# A minibinder against the bacterial arsenical resistance operon repressor

The binder covers a largely helical surface of the bacterial arsenical resistance operon repressor, extending onto neighboring strands and the loop between them. Charged side chains, many of them basic, surround small nonpolar patches.

Target sequence: MSLLPLQLFKNLADETRLGIVLLLKARGELCVCDLCTALAQSQPKISRHLAMLRESGLLLDRKQGKWVHYRLSPQMPAWAAQVIEQAWLSQQDDVRMMVCRLADGAGCQ

Starting binder, 85 residues: SQDERFEREIEEGDEIFAYADMASYFDDVSAREMRRIIRELERVKRVAERIIRESDNDEILFDAEQLKRIVEKAIRKFRERLRRQ

All structures and binding effects described here are computed, and none rests on an experiment.

In the starting model, binder helix 1 runs across target P44, R48, A51 and R54 and reaches the strand residues D61 and V68. Helix 3 meets target R48, M52 and E55. Each variant makes one substitution in the template, the best binder so far, and is compared with it.

## 1. D63S

D63S leaves the prediction about level, and the template stands. Binder D63, in helix 3, forms a salt bridge with target R48, which serine only grazes. The bridge from binder R69 to target E55 also goes, suggesting that neither ion pair contributes much on balance.

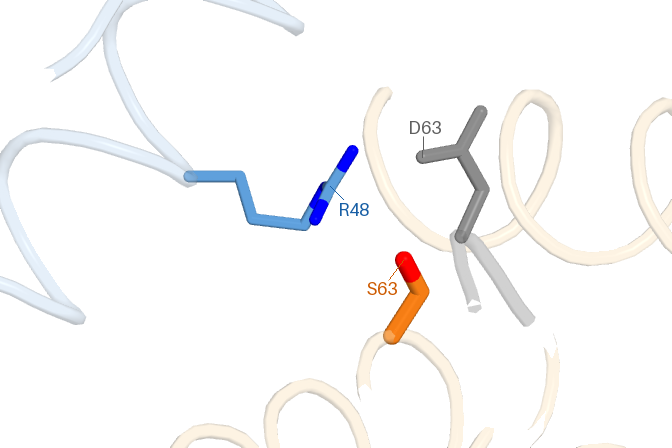
D63S beside target R48, with the old side chain gray, the new one orange and target residues blue. Only one of the repeated predictions is pictured each time, with dashes for its possible hydrogen bonds; the text goes by what most predictions agree on, which may be fewer bonds.

## 2. D63W

D63W comes out behind in the prediction and is dropped. The aspartate that pairs with target R48 is gone, and the tryptophan cannot be placed reliably. Since serine is tolerated, bulk is a likelier cause than lost charge, though the uncertain geometry leaves this open.

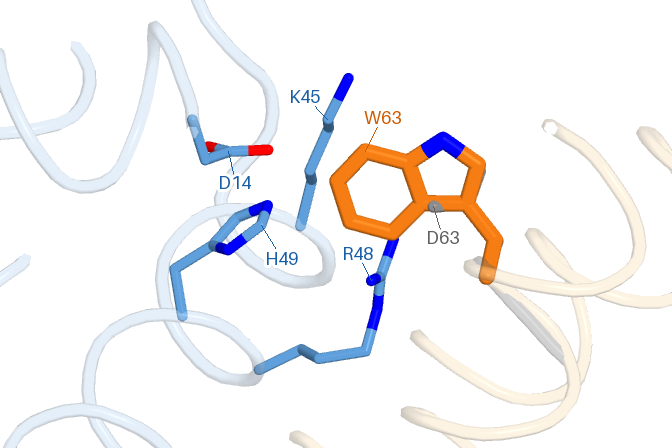
D63W laid onto the template's pose, with target D14, K45, R48 and H49.

## 3. R69N

With R69N the prediction is essentially unchanged, so arginine stays. This helix 3 position gives up its salt bridge to target E55, and the shorter asparagine finds no lasting partner. The bridge again looks dispensable, as ion pairs competing with water often are.

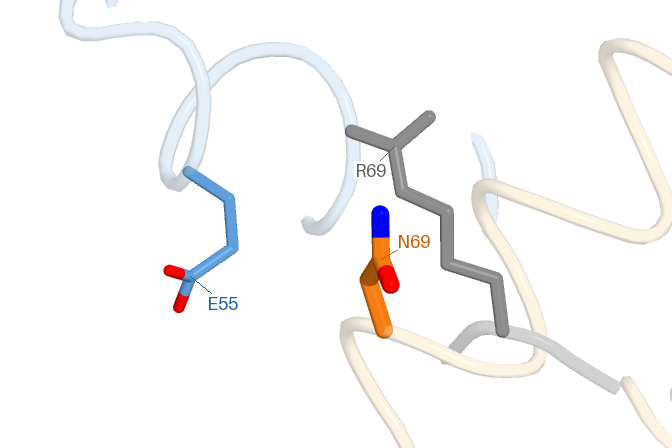
R69N and target E55.

## 4. D21W

D21W is a predicted loss. Binder D21, in helix 1, pairs with target R54, whereas tryptophan lies against target L50 and A51. Binder Y25 also loses its hydrogen bond to R54. The new nonpolar contact apparently cannot repay the disrupted polar network, and the template keeps aspartate.

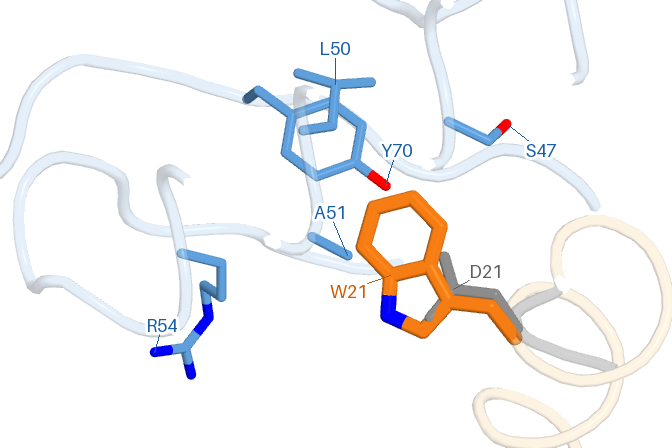
D21W among target S47, L50, A51, R54 and Y70.

## 5. Q66G

Q66G brings a large predicted gain and becomes the template. Glutamine in helix 3 rests on target M52, which glycine hardly reaches. Nearby, binder F62 gains contact with target R17, and binder D63 forms a salt bridge to that arginine, although it also nears the like-charged target D14. Binder F26 loses target K66, and binder K73 its bridge to target E55.

Glycine usually destabilizes a helix, so something presumably outweighs that cost. Removing the side chain may let helix 3 settle closer over target M52 and engage R17.

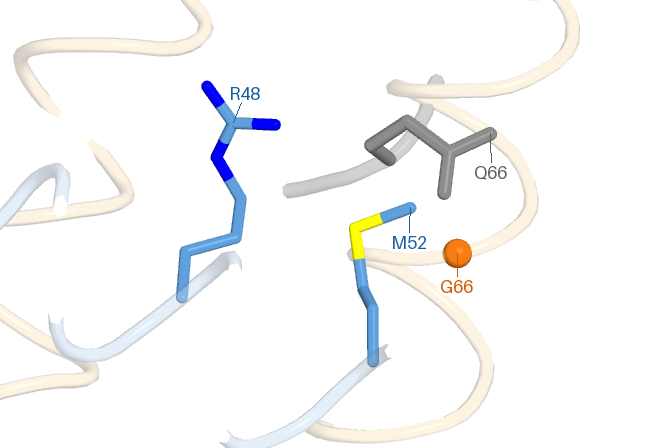
Q66G with target R48 and M52.

## 6. I70M

I70M falls far behind in the prediction and is discarded. Isoleucine in helix 3 sits against target R48, A51 and M52. Methionine keeps A51 and M52 but trades R48 for E55, while binder F26 regains target K66. The compact, branched isoleucine probably fits this patch better than a flexible chain, though such modest contact changes hardly explain the size of the loss.

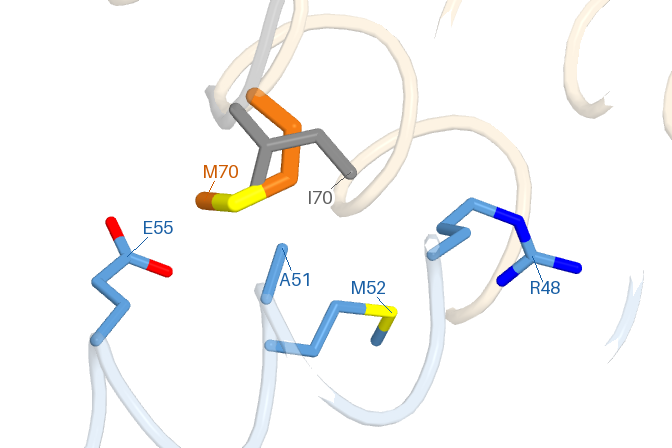
I70M against target R48, A51, M52 and E55.

## 7. G66L

G66L produces a large predicted loss, so glycine remains. Leucine restores contact with target M52, and binder K73 recovers its bridge to target E55. However, binder I70 loses M52, and binder D63 leaves target R17 and D14. With both glutamine and leucine far behind glycine, a sizable side chain here seems to prop helix 3 away from the target, whatever its polarity.

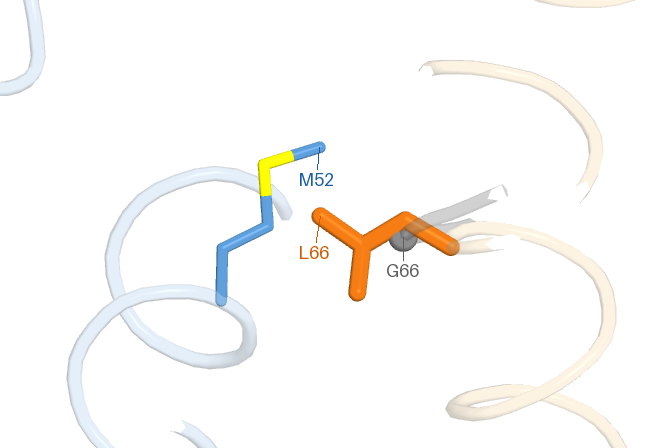
G66L next to target M52.

## 8. L67F

L67F comes out ahead in the prediction and joins Q66G in the template. Both side chains reach target R48 from helix 3, but an aromatic ring offers arginine a broader face and possibly a cation–π interaction. Binder F26 picks up target K66, and binder I70 extends to target E55. Binder D63 loses its bridge to R48, while binder R69 sits less snugly against E55 but keeps the ion pair.

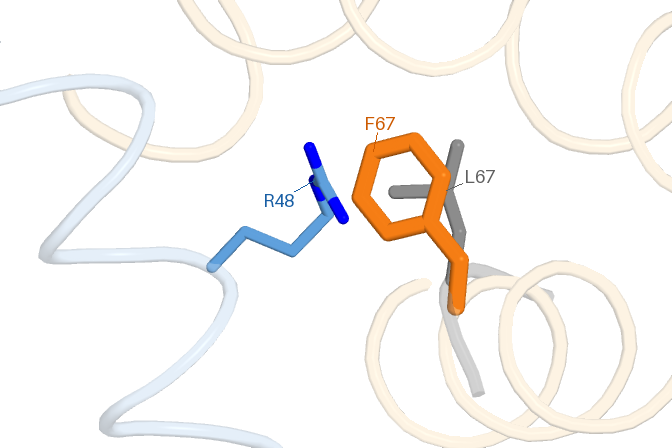
L67F beside target R48.

## 9. D21W

On the updated template, D21W is again a predicted loss and is set aside. Tryptophan now touches target A51 and R54 and hydrogen-bonds to target Y70. The salt bridge to R54 disappears, as does binder I70's contact with target R48. Neither placement of the ring matches aspartate, which points to the value of its charge.

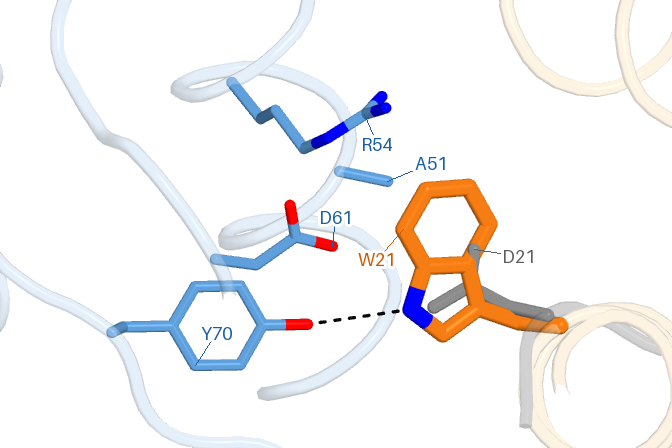
D21W with target A51, R54, D61 and Y70.

## 10. M22I

M22I trails the template in the prediction. Methionine in helix 1 reaches target V68 on the strand, while isoleucine loses it and merely brushes target Q43. Both are hydrophobic, so reach and shape are the likely difference. Methionine is retained.

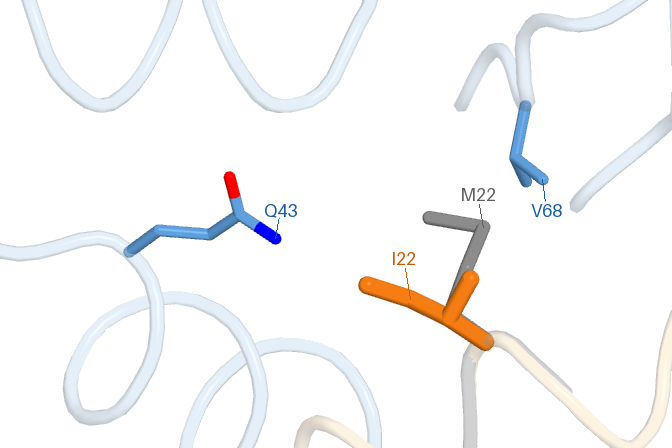
M22I with target Q43 and V68.

## 11. F17L

The prediction puts F17L behind, and it is not kept. The phenylalanine in helix 1 covers target R48 and A51, but leucine makes no persistent contact. Farther along, binder D21 loses its salt bridge and Y25 its hydrogen bond to target R54, and binder M22 leaves target V68. A new bridge from binder E11 to target K45 does not compensate. The ring may help seat the whole helix.

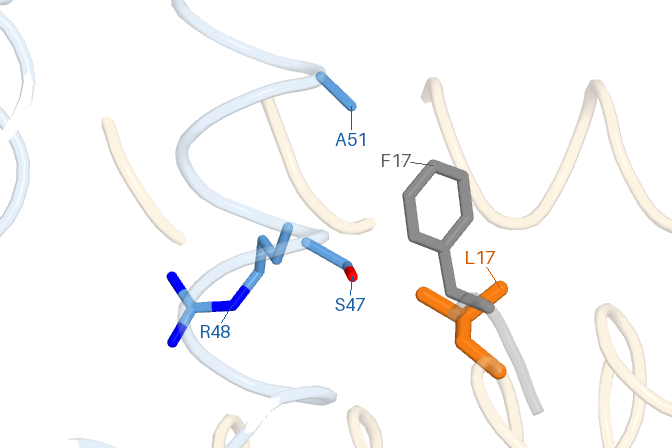
F17L near target S47, R48 and A51.

## 12. F17D

F17D gives a large predicted loss and is also rejected. Aspartate only skims target R48 and gives up A51. Binder D21, M22 and Y25 lose the same contacts as with leucine, and binder E11 again pairs with target K45. Despite the nearby arginine, this site appears to need nonpolar surface, and shielding a carboxylate from water may add a penalty.

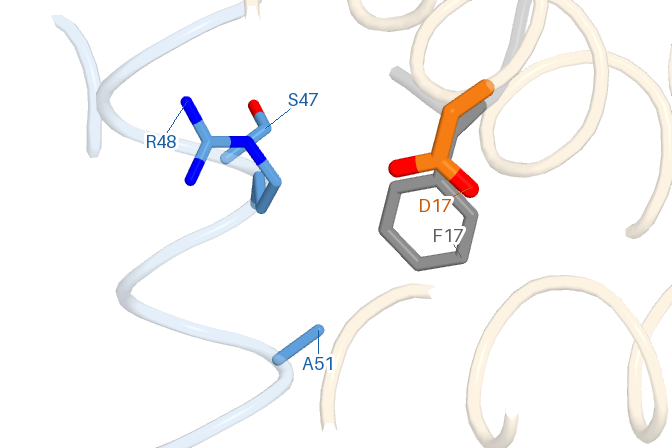
F17D near target S47, R48 and A51.

## 13. D14L

Binder substitution D14L comes out behind in the prediction, leaving the template as it is. Leucine preserves this helix 1 position's contacts with target P44 and R48 and adds K45, but cannot form the salt bridge to R48. Binder I10 loses target R48 and binder F62 loses target R17, while binder E11 bridges to K45. An acid seems better suited to this basic neighborhood.

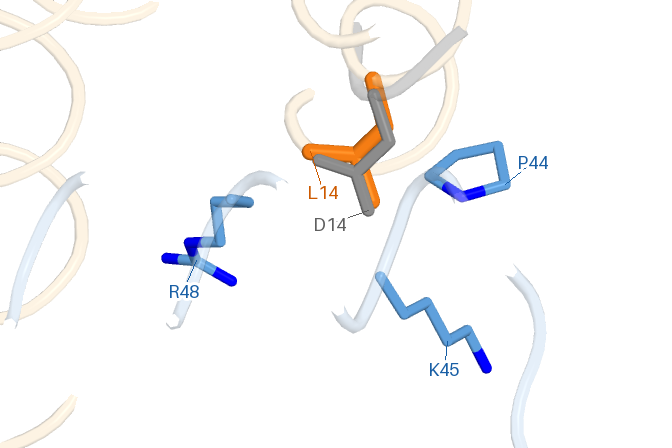
Binder D14L with target P44, K45 and R48.

## 14. F67Y

F67Y makes no appreciable difference to the prediction, and phenylalanine stays. Tyrosine leans on target R48 too. The shared ring is probably what counts, with the hydroxyl adding no evident benefit.

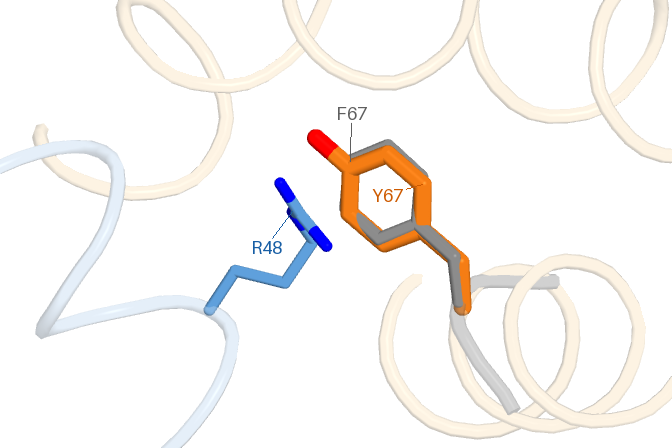
F67Y beside target R48.

## 15. D63M

D63M roughly ties with the template in the prediction and is not adopted. Aspartate pairs with target R17 but lies near the negative target D14. Methionine exchanges both the attraction and the repulsion for contact with target R48, H49 and M52, plausibly an even trade.

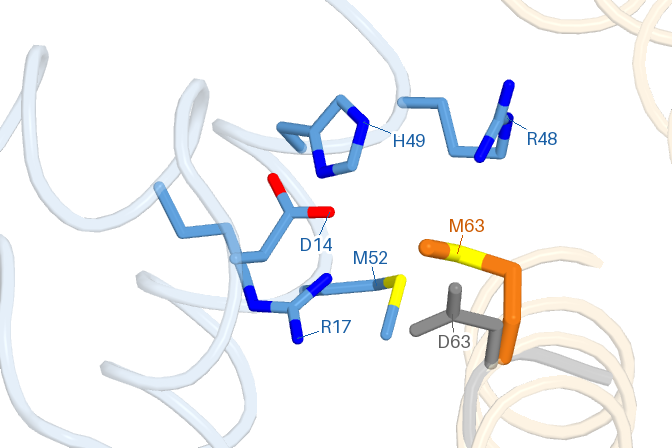
D63M among target D14, R17, R48, H49 and M52.

## 16. R69K

R69K is neutral in the prediction, so the template is unchanged. Lysine preserves the salt bridge to target E55 and also lies against that residue, a conservative exchange at a position that already tolerates asparagine.

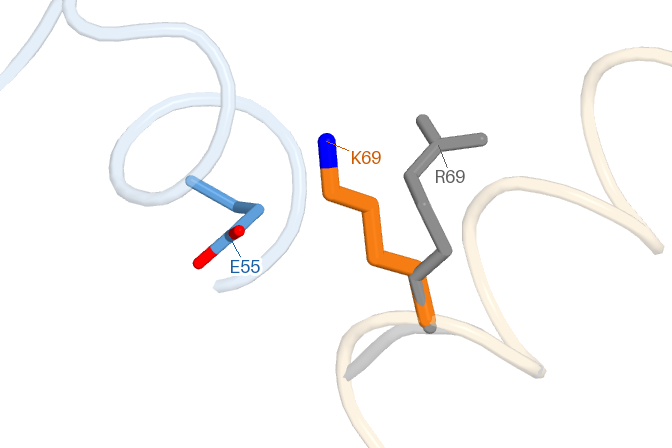
R69K and target E55.

## 17. R69H

The prediction also holds level for R69H, and arginine is kept. Histidine replaces the salt bridge with a hydrogen bond and close contact to target E55, which binder K73 now touches as well. How position 69 meets this glutamate seems to matter little.

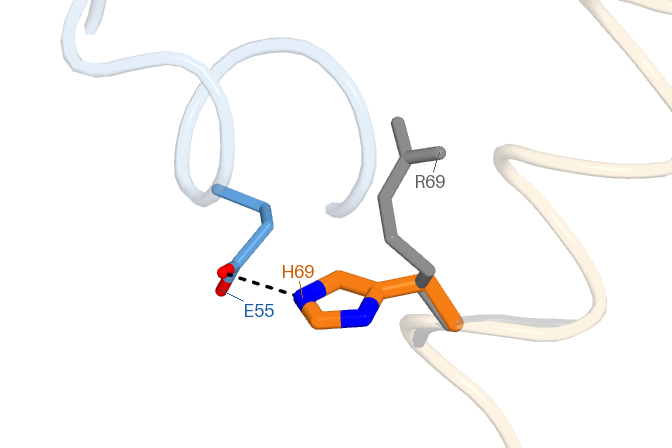
R69H and target E55.

## 18. D21M

D21M registers a predicted loss and is dropped. Methionine forfeits the bridge to target R54 without finding a stable contact of its own. Binder Y25 loses its hydrogen bond to R54 and its packing against target D61, and binder M22 leaves target V68, although binder E11 gains a bridge to target K45. Aspartate may thus help hold this end of helix 1 against the strands.

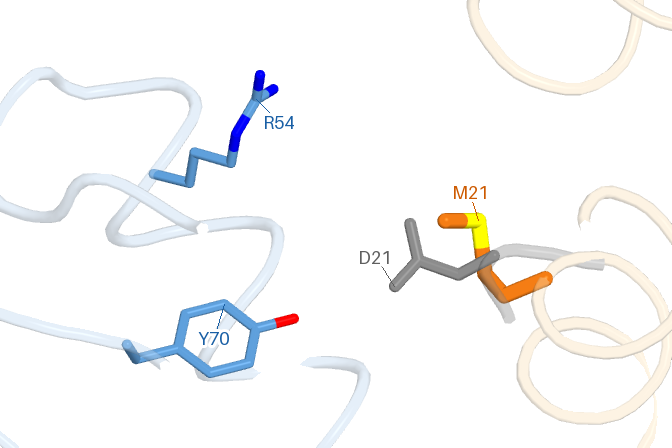
D21M with target R54 and Y70.

## 19. F17N

F17N ends up behind in the prediction, and phenylalanine remains. Asparagine loses target A51 and scarcely meets R48. Binder M22 parts from target V68, and binder Y25 loses its hydrogen bond to target R54 and its packing against D61. New contacts from binder E11 to target K45 and binder R69 to target E55 fall short. Nonpolar, acidic and neutral polar replacements all disturb helix 1, which suggests that the large ring supports it.

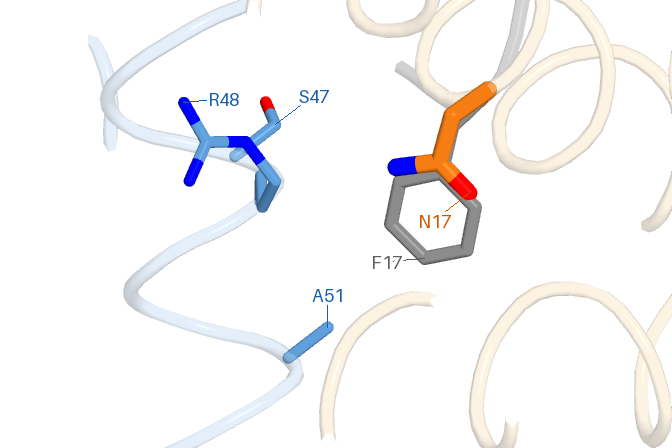
F17N near target S47, R48 and A51.

## The resulting design and what the target wants

The best design is Q66G/L67F. It comes out far ahead of the start in the prediction, with a confidently modelled interface.

Final sequence: SQDERFEREIEEGDEIFAYADMASYFDDVSAREMRRIIRELERVKRVAERIIRESDNDEILFDAEGFKRIVEKAIRKFRERLRRQ

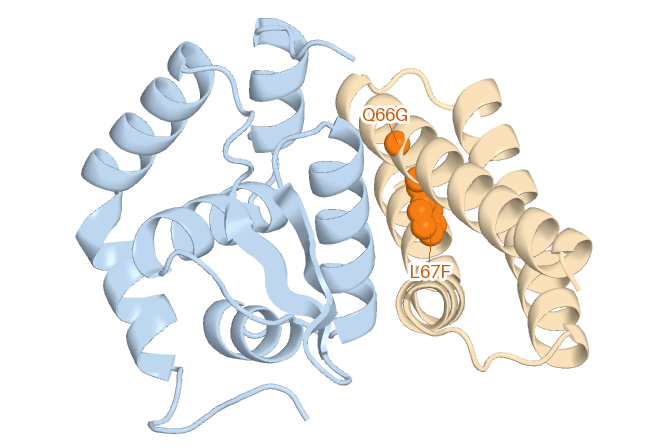
The final complex, with the target pale blue, the binder pale orange and the Q66G/L67F positions as orange spheres.

On binder helix 1, the predictions favor aspartates at 14 and 21, paired with target R48 and R54 respectively, phenylalanine at 17 over target R48 and A51, and methionine at 22 reaching target V68. Binder Y25 links target R54 and D61 in the model, though it is untested by substitution. Smaller residues at 17, hydrophobic replacements for either acid and isoleucine at 22 are all disfavored.

On helix 3, they favor glycine at 66, leaving room for target M52, an aromatic ring at 67 against target R48, and isoleucine at 70 over target A51 and M52. Bulk at 66 and methionine at 70 carry large predicted losses. Binder position 69 tolerates varied polar residues, and 63 accepts serine or methionine but not tryptophan. Overall, the predictions favor a binder that surrounds target R48 with aromatic rings and an acid, offers R54 a carboxylate, and avoids crowding M52.